Designing a small binder against a ChsH2 OB-fold protein

A histidine in a loop crowded with charged residues marks this site on the bacterial ChsH2 C-terminal OB-fold domain-containing protein. Beside it lie strands bearing both greasy and polar side chains.

Target sequence: MPEDFDRADCFTVEGKMALPYTYFAGKVGSRFITTLRDQKKILGVKCKTCNKVFVPPRQTCALCMEDVRENWVELKNEGEVTNYTVVRYDDRHLPRKAPFILAMVKLAGADTPMVHILEGIRPEKVKIGLKVKPVFAKEPTNTILDIDHFEPL

Starting 92-residue minibinder: GPEVLEVNLEASFEKEGMDAAVDEVVEQVSEHFSEPFIDQLREFMKSAVRNYIEQNPDASEDDLFLFFTETFYAAVAFMAIIEVRLTIRKKH

Predicted structure:
């Protein structure tokens, strides 16, 4: 059934996501972070072939393998929670002491999610669809934590 | 500098196989993190994928692939504050 694709076939797409947590290094990453830090704007890139808007930005479209590094778009400082969890354990890799809320946030205009800290709401009140806005760090971190957290609109 | 996590993954991106894809990918990184961290990552990924499929019943394999890889990458990179090199392949 062509229109009834159960995706039984698998593809191998050889790719490197040399993505430091600071995977905004290089020209693309520097623009993303410095724009975030200095202008409180969240940038992404748009693939002209599949029309997907990727945030955070990257050099290559994950689907089309095309160069997208100059296809900048600005995202709105608004989004919605599309998933969340409450982190209840401390770990050396976590950016906060537990407990804290980790949320998937889809910014308006983006086709990829961001994962970030959600604050300003009790965990039992969080729901899918909650409208949120970024709160920007007062002190530069030069990382994605220059968005300090998201909070309810 | 930050730790570098290099992951090379191959998984099926079928709607009904996505829990297994999460398990395979999470297992690949499990040696780098504590068990509670891995449990959180697994549950977060499974919940995220389930919600995506429910909200996107017409998602193509490419849509599932993009969602999975971007979500996994974002979660690990953010939760661990580390450099991640990620290669994810669709199985043929």
């Amino acid at each position: 059934m062509p229109e009834d694709f159960d995706r039984a076939d698998c593809f191998t797409v050889e790719g490197k996501m040399a993505l430091p947590y600071t995977y905004f290094a290089g020209k693309v990453g520097s623009r993303f972070i410095t724009t975030l830090r200095d202008q409180k704007k969240i940038l992404g890139v748009k693939c002209k072939t599949c029309n997907k808007v990727f945030v955070p930005p990257r050099q290559t479209c994950a689907l089309c393998m095309e160069d997208v590094r100059e296809n900048w778009v600005e995202l709105k400082n608004e989004g919605e929670v599309t998933n969340y969890t409450v982190v209840r354990y401390d770990d050396r890799h976590l950016p906060r002491k537990a407990p804290f809320i980790l949320a998937m946030v889809k910014l308006a205009g983006a086709d990829t999610p961001m994962v970030h800290i959600l604050e300003g709401i009790r965990p039992e009140k969080v729901k899918i669809g909650l409208k949120v806005k970024p709160v920007f760090a007062k002190e530069p971190t030069n990382t994605i934590l220059d968005i300090d957290h998201f909070e309810p609109l | 500098g930050p730790e570098v996590l290099e992951v090379n993954l191959e998984a099926s991106f079928e709607k009904e196989g996505m829990d297994a894809a999460v398990d395979e990918v999470v297992e690949q990184v499990s040696e780098h993190f504590s068990e509670p961290f891995i449990d959180q990552l697994r549950e977060f990924m499974k919940s995220a994928v389930r919600n995506y499929i429910e909200q996107n019943p017409d998602a193509s394999e490419d849509d599932l692939f993009l969602f999975f890889t971007e979500t996994f990458y974002a979660a690990v990179a953010f939760m661990a504050i580390i450099e991640v090199r990620l290669t994810i392949r669709k199985k043929h």

Every structure and outcome here was computed, and none was measured. Each candidate was made from the current lead and compared with it. Mutations and numbered helices and strands belong to the binder, while three-letter residues are the target's unless marked otherwise.

1. Tyrosine 73 to valine, in helix 3, ranked better and became the current lead. The tyrosine had rested on Tyr23, whereas valine touched both Tyr21 and Tyr23 in a shifted pose. A compact side chain may have fitted more easily against these rings.

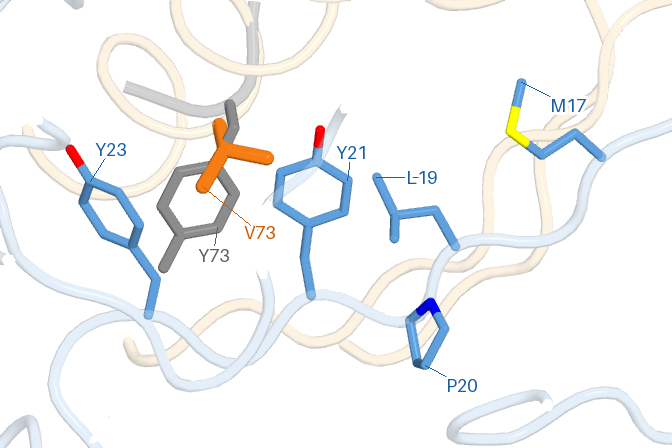
Tyrosine 73 to valine near target Tyr21 and Tyr23, with the old side chain gray, the new one orange and target residues blue. Here and below, any dashes link polar atoms that lie close in one sampled model; a bond that most other predictions lack is treated as absent in the text.

2. Phenylalanine 44 to tyrosine, alanine 48 to valine, aspartate 62 to threonine and glutamate 70 to glycine were strongly disfavored by the calculation. The variant could not be placed reliably on the target. The first two enlarged helix 2 residues lying against Met104, and glycine in helix 3 removed the acid that had paired with Arg58. Either crowding or the lost charge could have contributed.

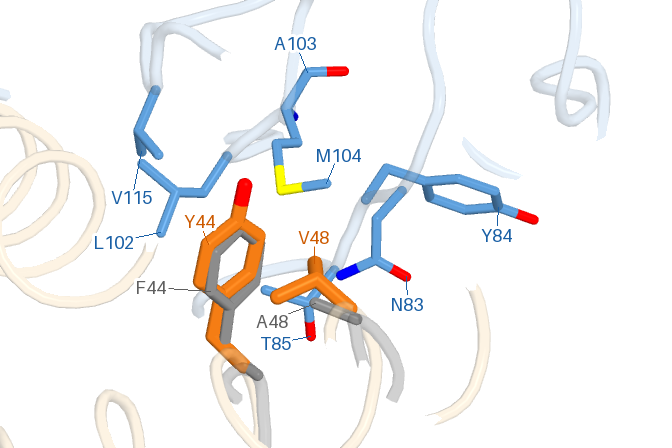
Phenylalanine 44 to tyrosine and alanine 48 to valine, overlaid on the earlier pose near target Asn83, Tyr84 and Met104.

3. Phenylalanine 78 to leucine, in helix 3, left the ranking about level and was not kept. Leucine held on to Leu102, Val115 and His116 but no longer reached Pro95, Ile117, Ile144 or Leu145. The ring's extra reach was apparently dispensable.

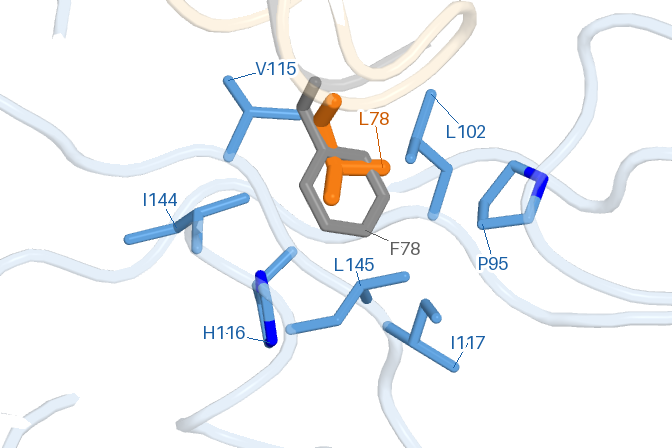
Phenylalanine 78 to leucine among target Pro95, Leu102, Val115 and His116.

4. Aspartate 62 to glutamine, glutamate 70 to histidine, alanine 80 to arginine and isoleucine 82 to lysine made no clear difference to the ranking, so the lead stayed. In helix 3, histidine traded the Arg58 salt bridge for hydrogen bonds to the backbone of Val55 and Pro113, while both new basic residues lay against His93. The salt bridge seemed replaceable in this combination.

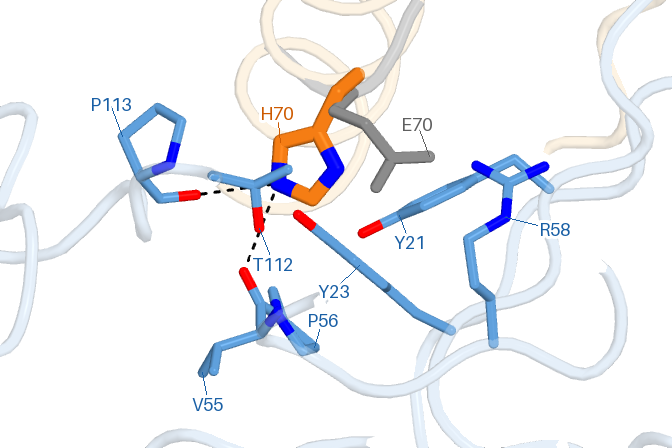
Glutamate 70 to histidine near target Val55, Arg58 and Pro113.

5. Glutamine 40 to aspartate, in helix 2, weakened the modelled interaction. Glutamine had hydrogen-bonded to Thr85 and touched Val87 and Tyr89. The shorter aspartate kept only Tyr89, probably leaving its charge without a partner in this pose.

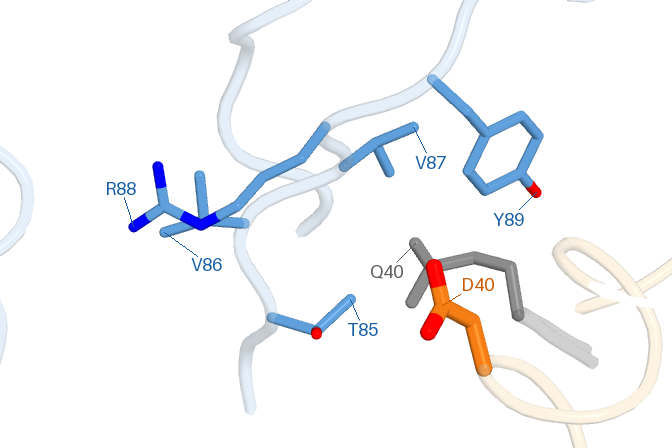
Glutamine 40 to aspartate beside target Thr85, Val87 and Tyr89.

6. Alanine 75 to isoleucine, in helix 3, was superior by the score and was carried forward. Both side chains only grazed Val115, so direct contact did not explain the gain. Elsewhere some contacts formed and others broke, and the larger side chain may have subtly adjusted the binder's own packing.

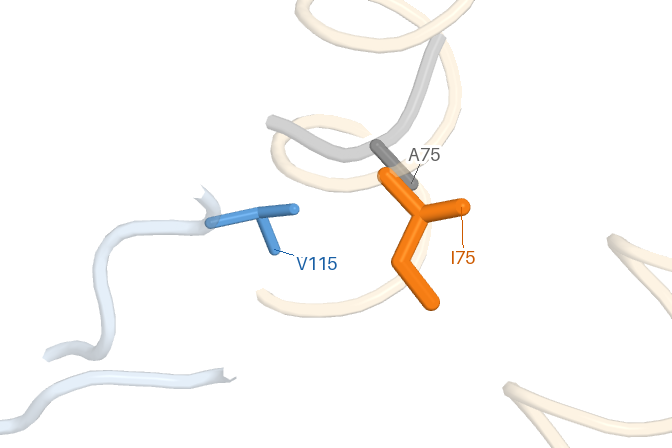
Alanine 75 to isoleucine near target Val115.

7. Proline 36 to methionine, phenylalanine 44 to tyrosine, alanine 74 to histidine and glutamate 83 to valine ranked much worse. In helix 2, tyrosine kept the old ring's contacts and added hydrogen bonds to the backbone of Leu102 and Met104. In helix 3, histidine bonded to the Pro113 backbone. Yet the pose moved and binder Phe67 left Met104, so the new polar bonds may have come at the expense of fit.

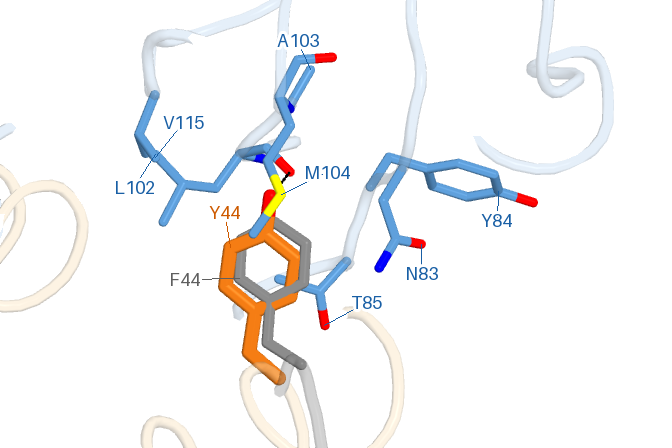
Phenylalanine 44 to tyrosine against target Tyr84, Leu102 and Met104.

8. With glutamine 40 to methionine, arginine 50 to glutamate, valine 73 to asparagine and isoleucine 75 to alanine, the binder was far less likely to bind, by the model. Methionine gave up the Thr85 hydrogen bond and lay on Leu102, and polar asparagine lost Tyr21 and Tyr23. Both earlier gains had been overwritten, a plausible cause, though no mutation was isolated.

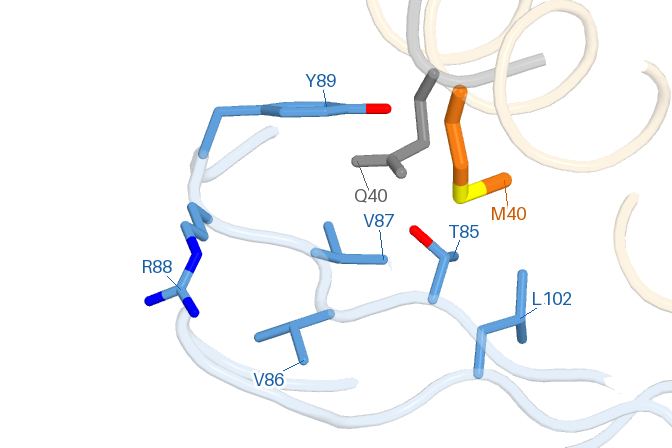
Glutamine 40 to methionine near target Thr85 and Leu102.

9. Glutamate 83 to aspartate, in strand 2, ranked about the same and was dropped. Glutamate had touched Thr22 and Ala25, while the shorter acid merely brushed that stretch. Those contacts seemed to matter little.

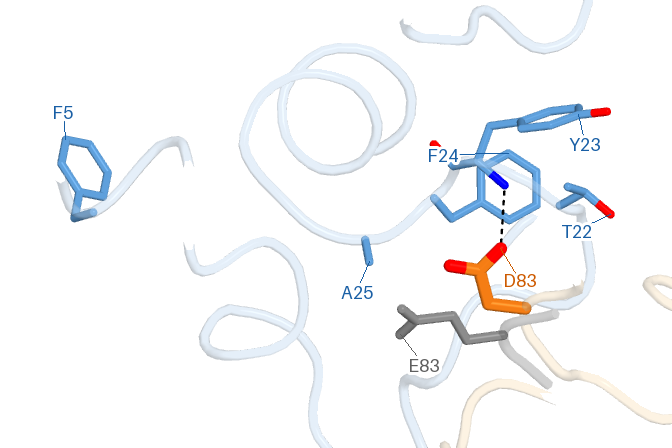
Glutamate 83 to aspartate near target Thr22 and Ala25.

10. Glutamine 40 to glutamate, alanine 74 to serine, methionine 79 to tyrosine and threonine 87 to serine were far inferior by the score. Glutamate preserved the Thr85 hydrogen bond, and serine 74 added one to the Val115 backbone. However, the loop tyrosine lost methionine's contact with Leu102, and serine 87 in strand 2 lost Ala18. Reduced nonpolar packing may have outweighed the added bond.

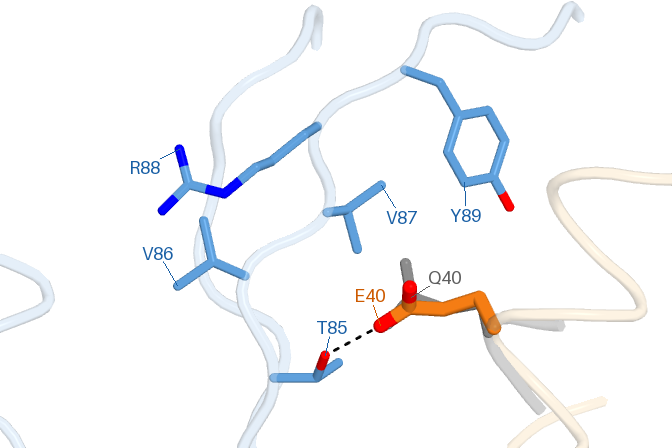
Glutamine 40 to glutamate beside target Thr85 and Val87.

11. Valine 4 to isoleucine, glutamine 40 to aspartate, phenylalanine 78 to leucine and isoleucine 81 to histidine strengthened the modelled interaction, and all four entered the current lead. In a shifted pose, aspartate formed a salt bridge with Arg88 and hydrogen bonds to the backbone of Arg88 and Tyr89. Binder Glu3, in strand 1, picked up Arg92 and His93. Leucine sat on Val115 and His116, while positions 4 and 81 made little or no contact. Aspartate had hurt alone and leucine had been neutral on an earlier lead, so the gain probably depended on context that gave the acid a partner.

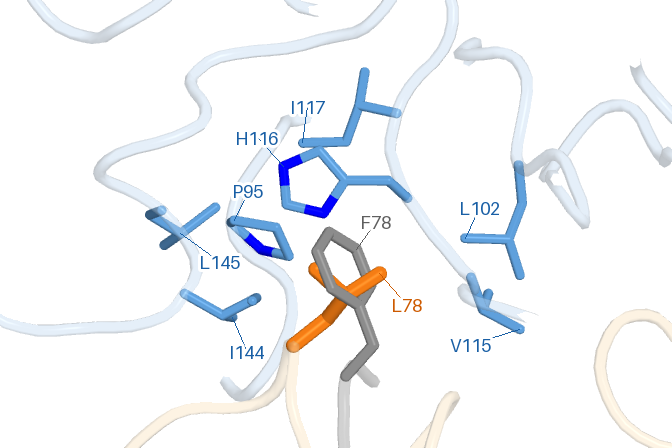
Phenylalanine 78 to leucine near target Val115 and His116.

12. The calculation heavily disfavored histidine 32 to arginine, glutamate 43 to tryptophan, glutamate 83 to valine and leucine 86 to glutamine. None of the new residues held a lasting target contact. In strand 2, leucine had touched Val13 and paired backbone to backbone with Thr12. That pairing disappeared as the pose changed, as did binder Glu3's bonds to Arg92 and His93.

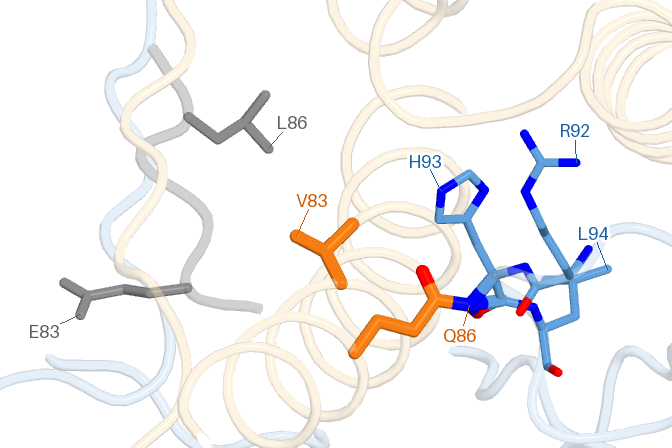
Leucine 86 to glutamine and glutamate 83 to valine, with the old binder overlaid on the new pose and target Arg92, His93 and Leu94 shown.

13. Alanine 80 to leucine, in the loop after helix 3, ranked far worse. Alanine had made a backbone-to-backbone hydrogen bond with His93, whereas leucine only leaned on that residue, and binder Glu3 lost its partners. The extra bulk probably prevented close backbone approach in this pose, although arginine had been tolerated in candidate 4, whose parent lacked that bond.

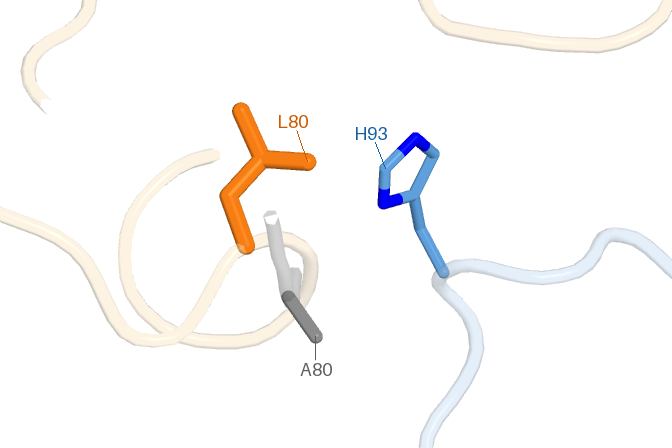
Alanine 80 to leucine beside target His93.

14. Aspartate 39 to glutamate, in helix 2, left the modelled interaction essentially unchanged and was not adopted. Aspartate had only skimmed Arg88, and glutamate found no stable partner, as might be expected at the interface's edge.

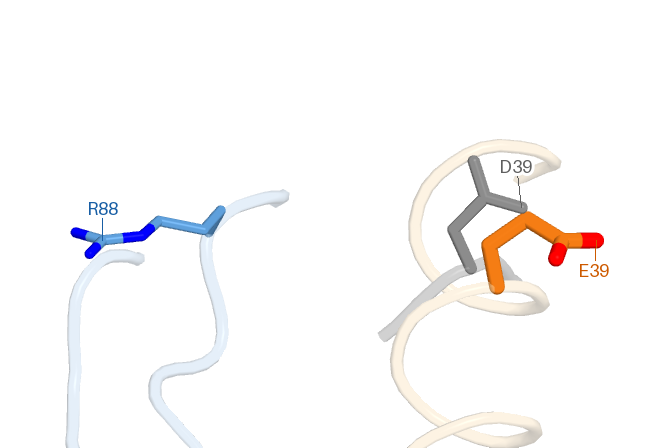
Aspartate 39 to glutamate near target Arg88.

15. Asparagine 51 to aspartate, in helix 2, made the binder much less likely to bind, by the model. Both versions hydrogen-bonded to Asn83, but the pose shifted and binder Glu3 came away from Arg92 and His93. The local contacts did not explain this, though a charge may suit that spot less than a neutral amide.

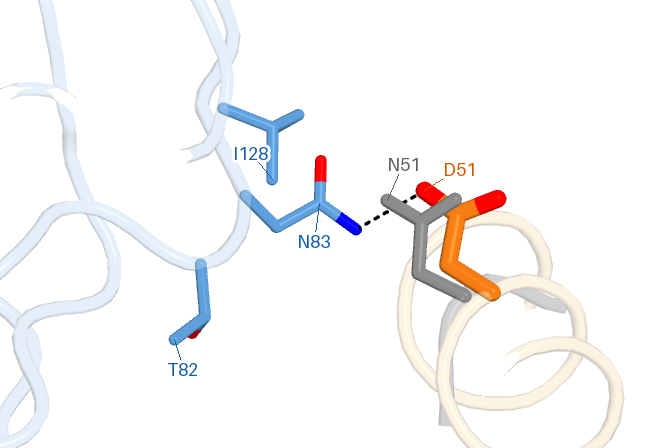
Asparagine 51 to aspartate beside target Asn83.

16. Aspartate 40 to glutamate, leucine 66 to alanine, leucine 78 to asparagine and glutamate 83 to lysine greatly weakened the modelled interaction. The longer acid bonded to Thr85 instead of Arg88. In helix 3, alanine no longer reached Phe54, and asparagine bonded to the Val115 backbone but lost His116. Giving up two greasy side chains and a salt bridge plausibly added up.

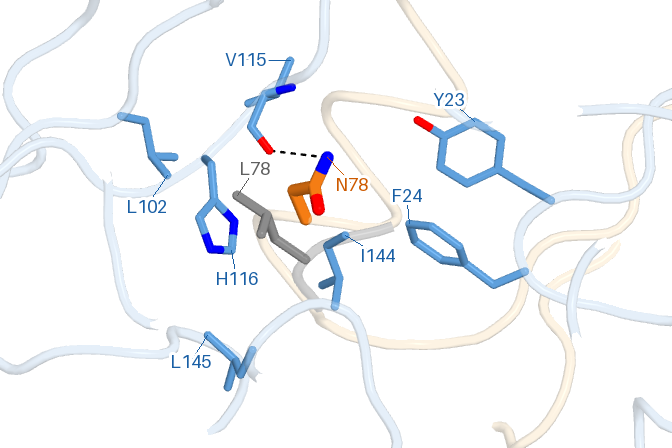
Leucine 78 to asparagine near target Val115 and His116.

17. Phenylalanine 37 to isoleucine, in helix 2, was markedly inferior by the score. Isoleucine retained Asp91 and Leu94 but exchanged Val87 for Tyr89, and binder Ser34 and Asp40 lost hydrogen bonds to the backbone of Asp90 and Arg88, respectively. The flat ring may have seated the helix against this loop in a way a branched chain could not.

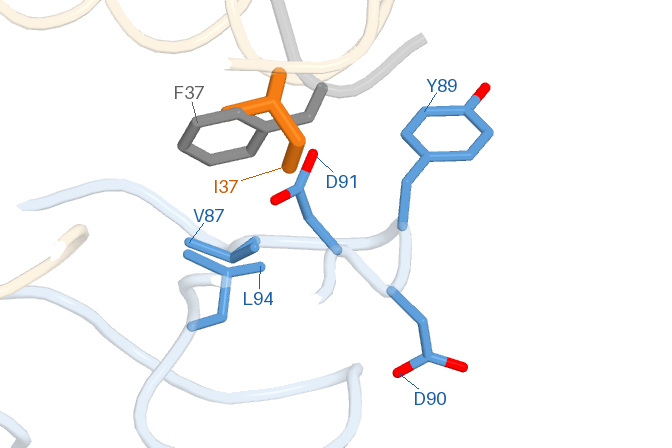
Phenylalanine 37 to isoleucine among target Val87, Tyr89, Asp91 and Leu94.

18. Glutamate 3 to aspartate, phenylalanine 65 to isoleucine, alanine 74 to glutamine and leucine 78 to phenylalanine ranked much worse. The shortened acid lost Arg92 and His93. In helix 3, isoleucine touched Phe11 instead of Met17, glutamine bonded to the backbone of Pro113 and Val115, and the restored ring regained Pro95, Leu102 and Ile117. Those additions apparently could not offset a looser hold on the His93 loop.

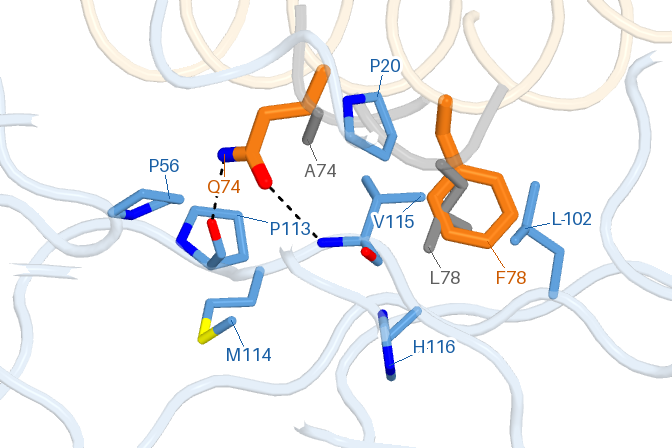
Leucine 78 to phenylalanine and alanine 74 to glutamine near target Leu102, Pro113 and Val115.

The best design overall was candidate 11, which ranked far better than the start and had a confidently predicted interface. It carried valine 73 and isoleucine 75 along with isoleucine 4, aspartate 40, leucine 78 and histidine 81.

Final sequence: GPEILEVNLEASFEKEGMDAAVDEVVEQVSEHFSEPFIDDLREFMKSAVRNYIEQNPDASEDDLFLFFTETFVAIVALMAHIEVRLTIRKKH

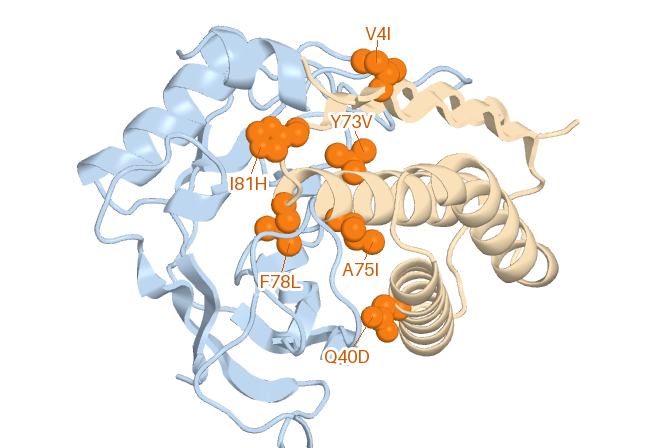
The final complex, with the target pale blue, the binder pale orange and side chains differing from the start as orange spheres.

The predictions favor a nonpolar center on the target's strands, with binder Phe44, Ala48, Phe67 and Thr71 around Met104, and binder Ala74, Ile75 and Leu78 on Val115. Position 78 accepted leucine or phenylalanine in the early lead, and position 73 preferred compact valine to tyrosine beside Tyr23.

They also favor a close fit to the loop from Arg88 to Leu94. On the binder, that meant an aromatic ring at 37, a small residue at 80 whose backbone could meet His93, and acids at 3 and 40 placed to reach Arg92 and Arg88, with aspartate 40 useful only in the right context. Neutral asparagine at 51 suited Asn83.

In the final pose, the calculations argue against leucine at 80, isoleucine at 37 and aspartate at 51. Tyrosine at 44 and polar replacements at 73, 74 or 78 also look risky, though they appeared only alongside other mutations. Extra hydrogen bonds in the center did not rescue those candidates.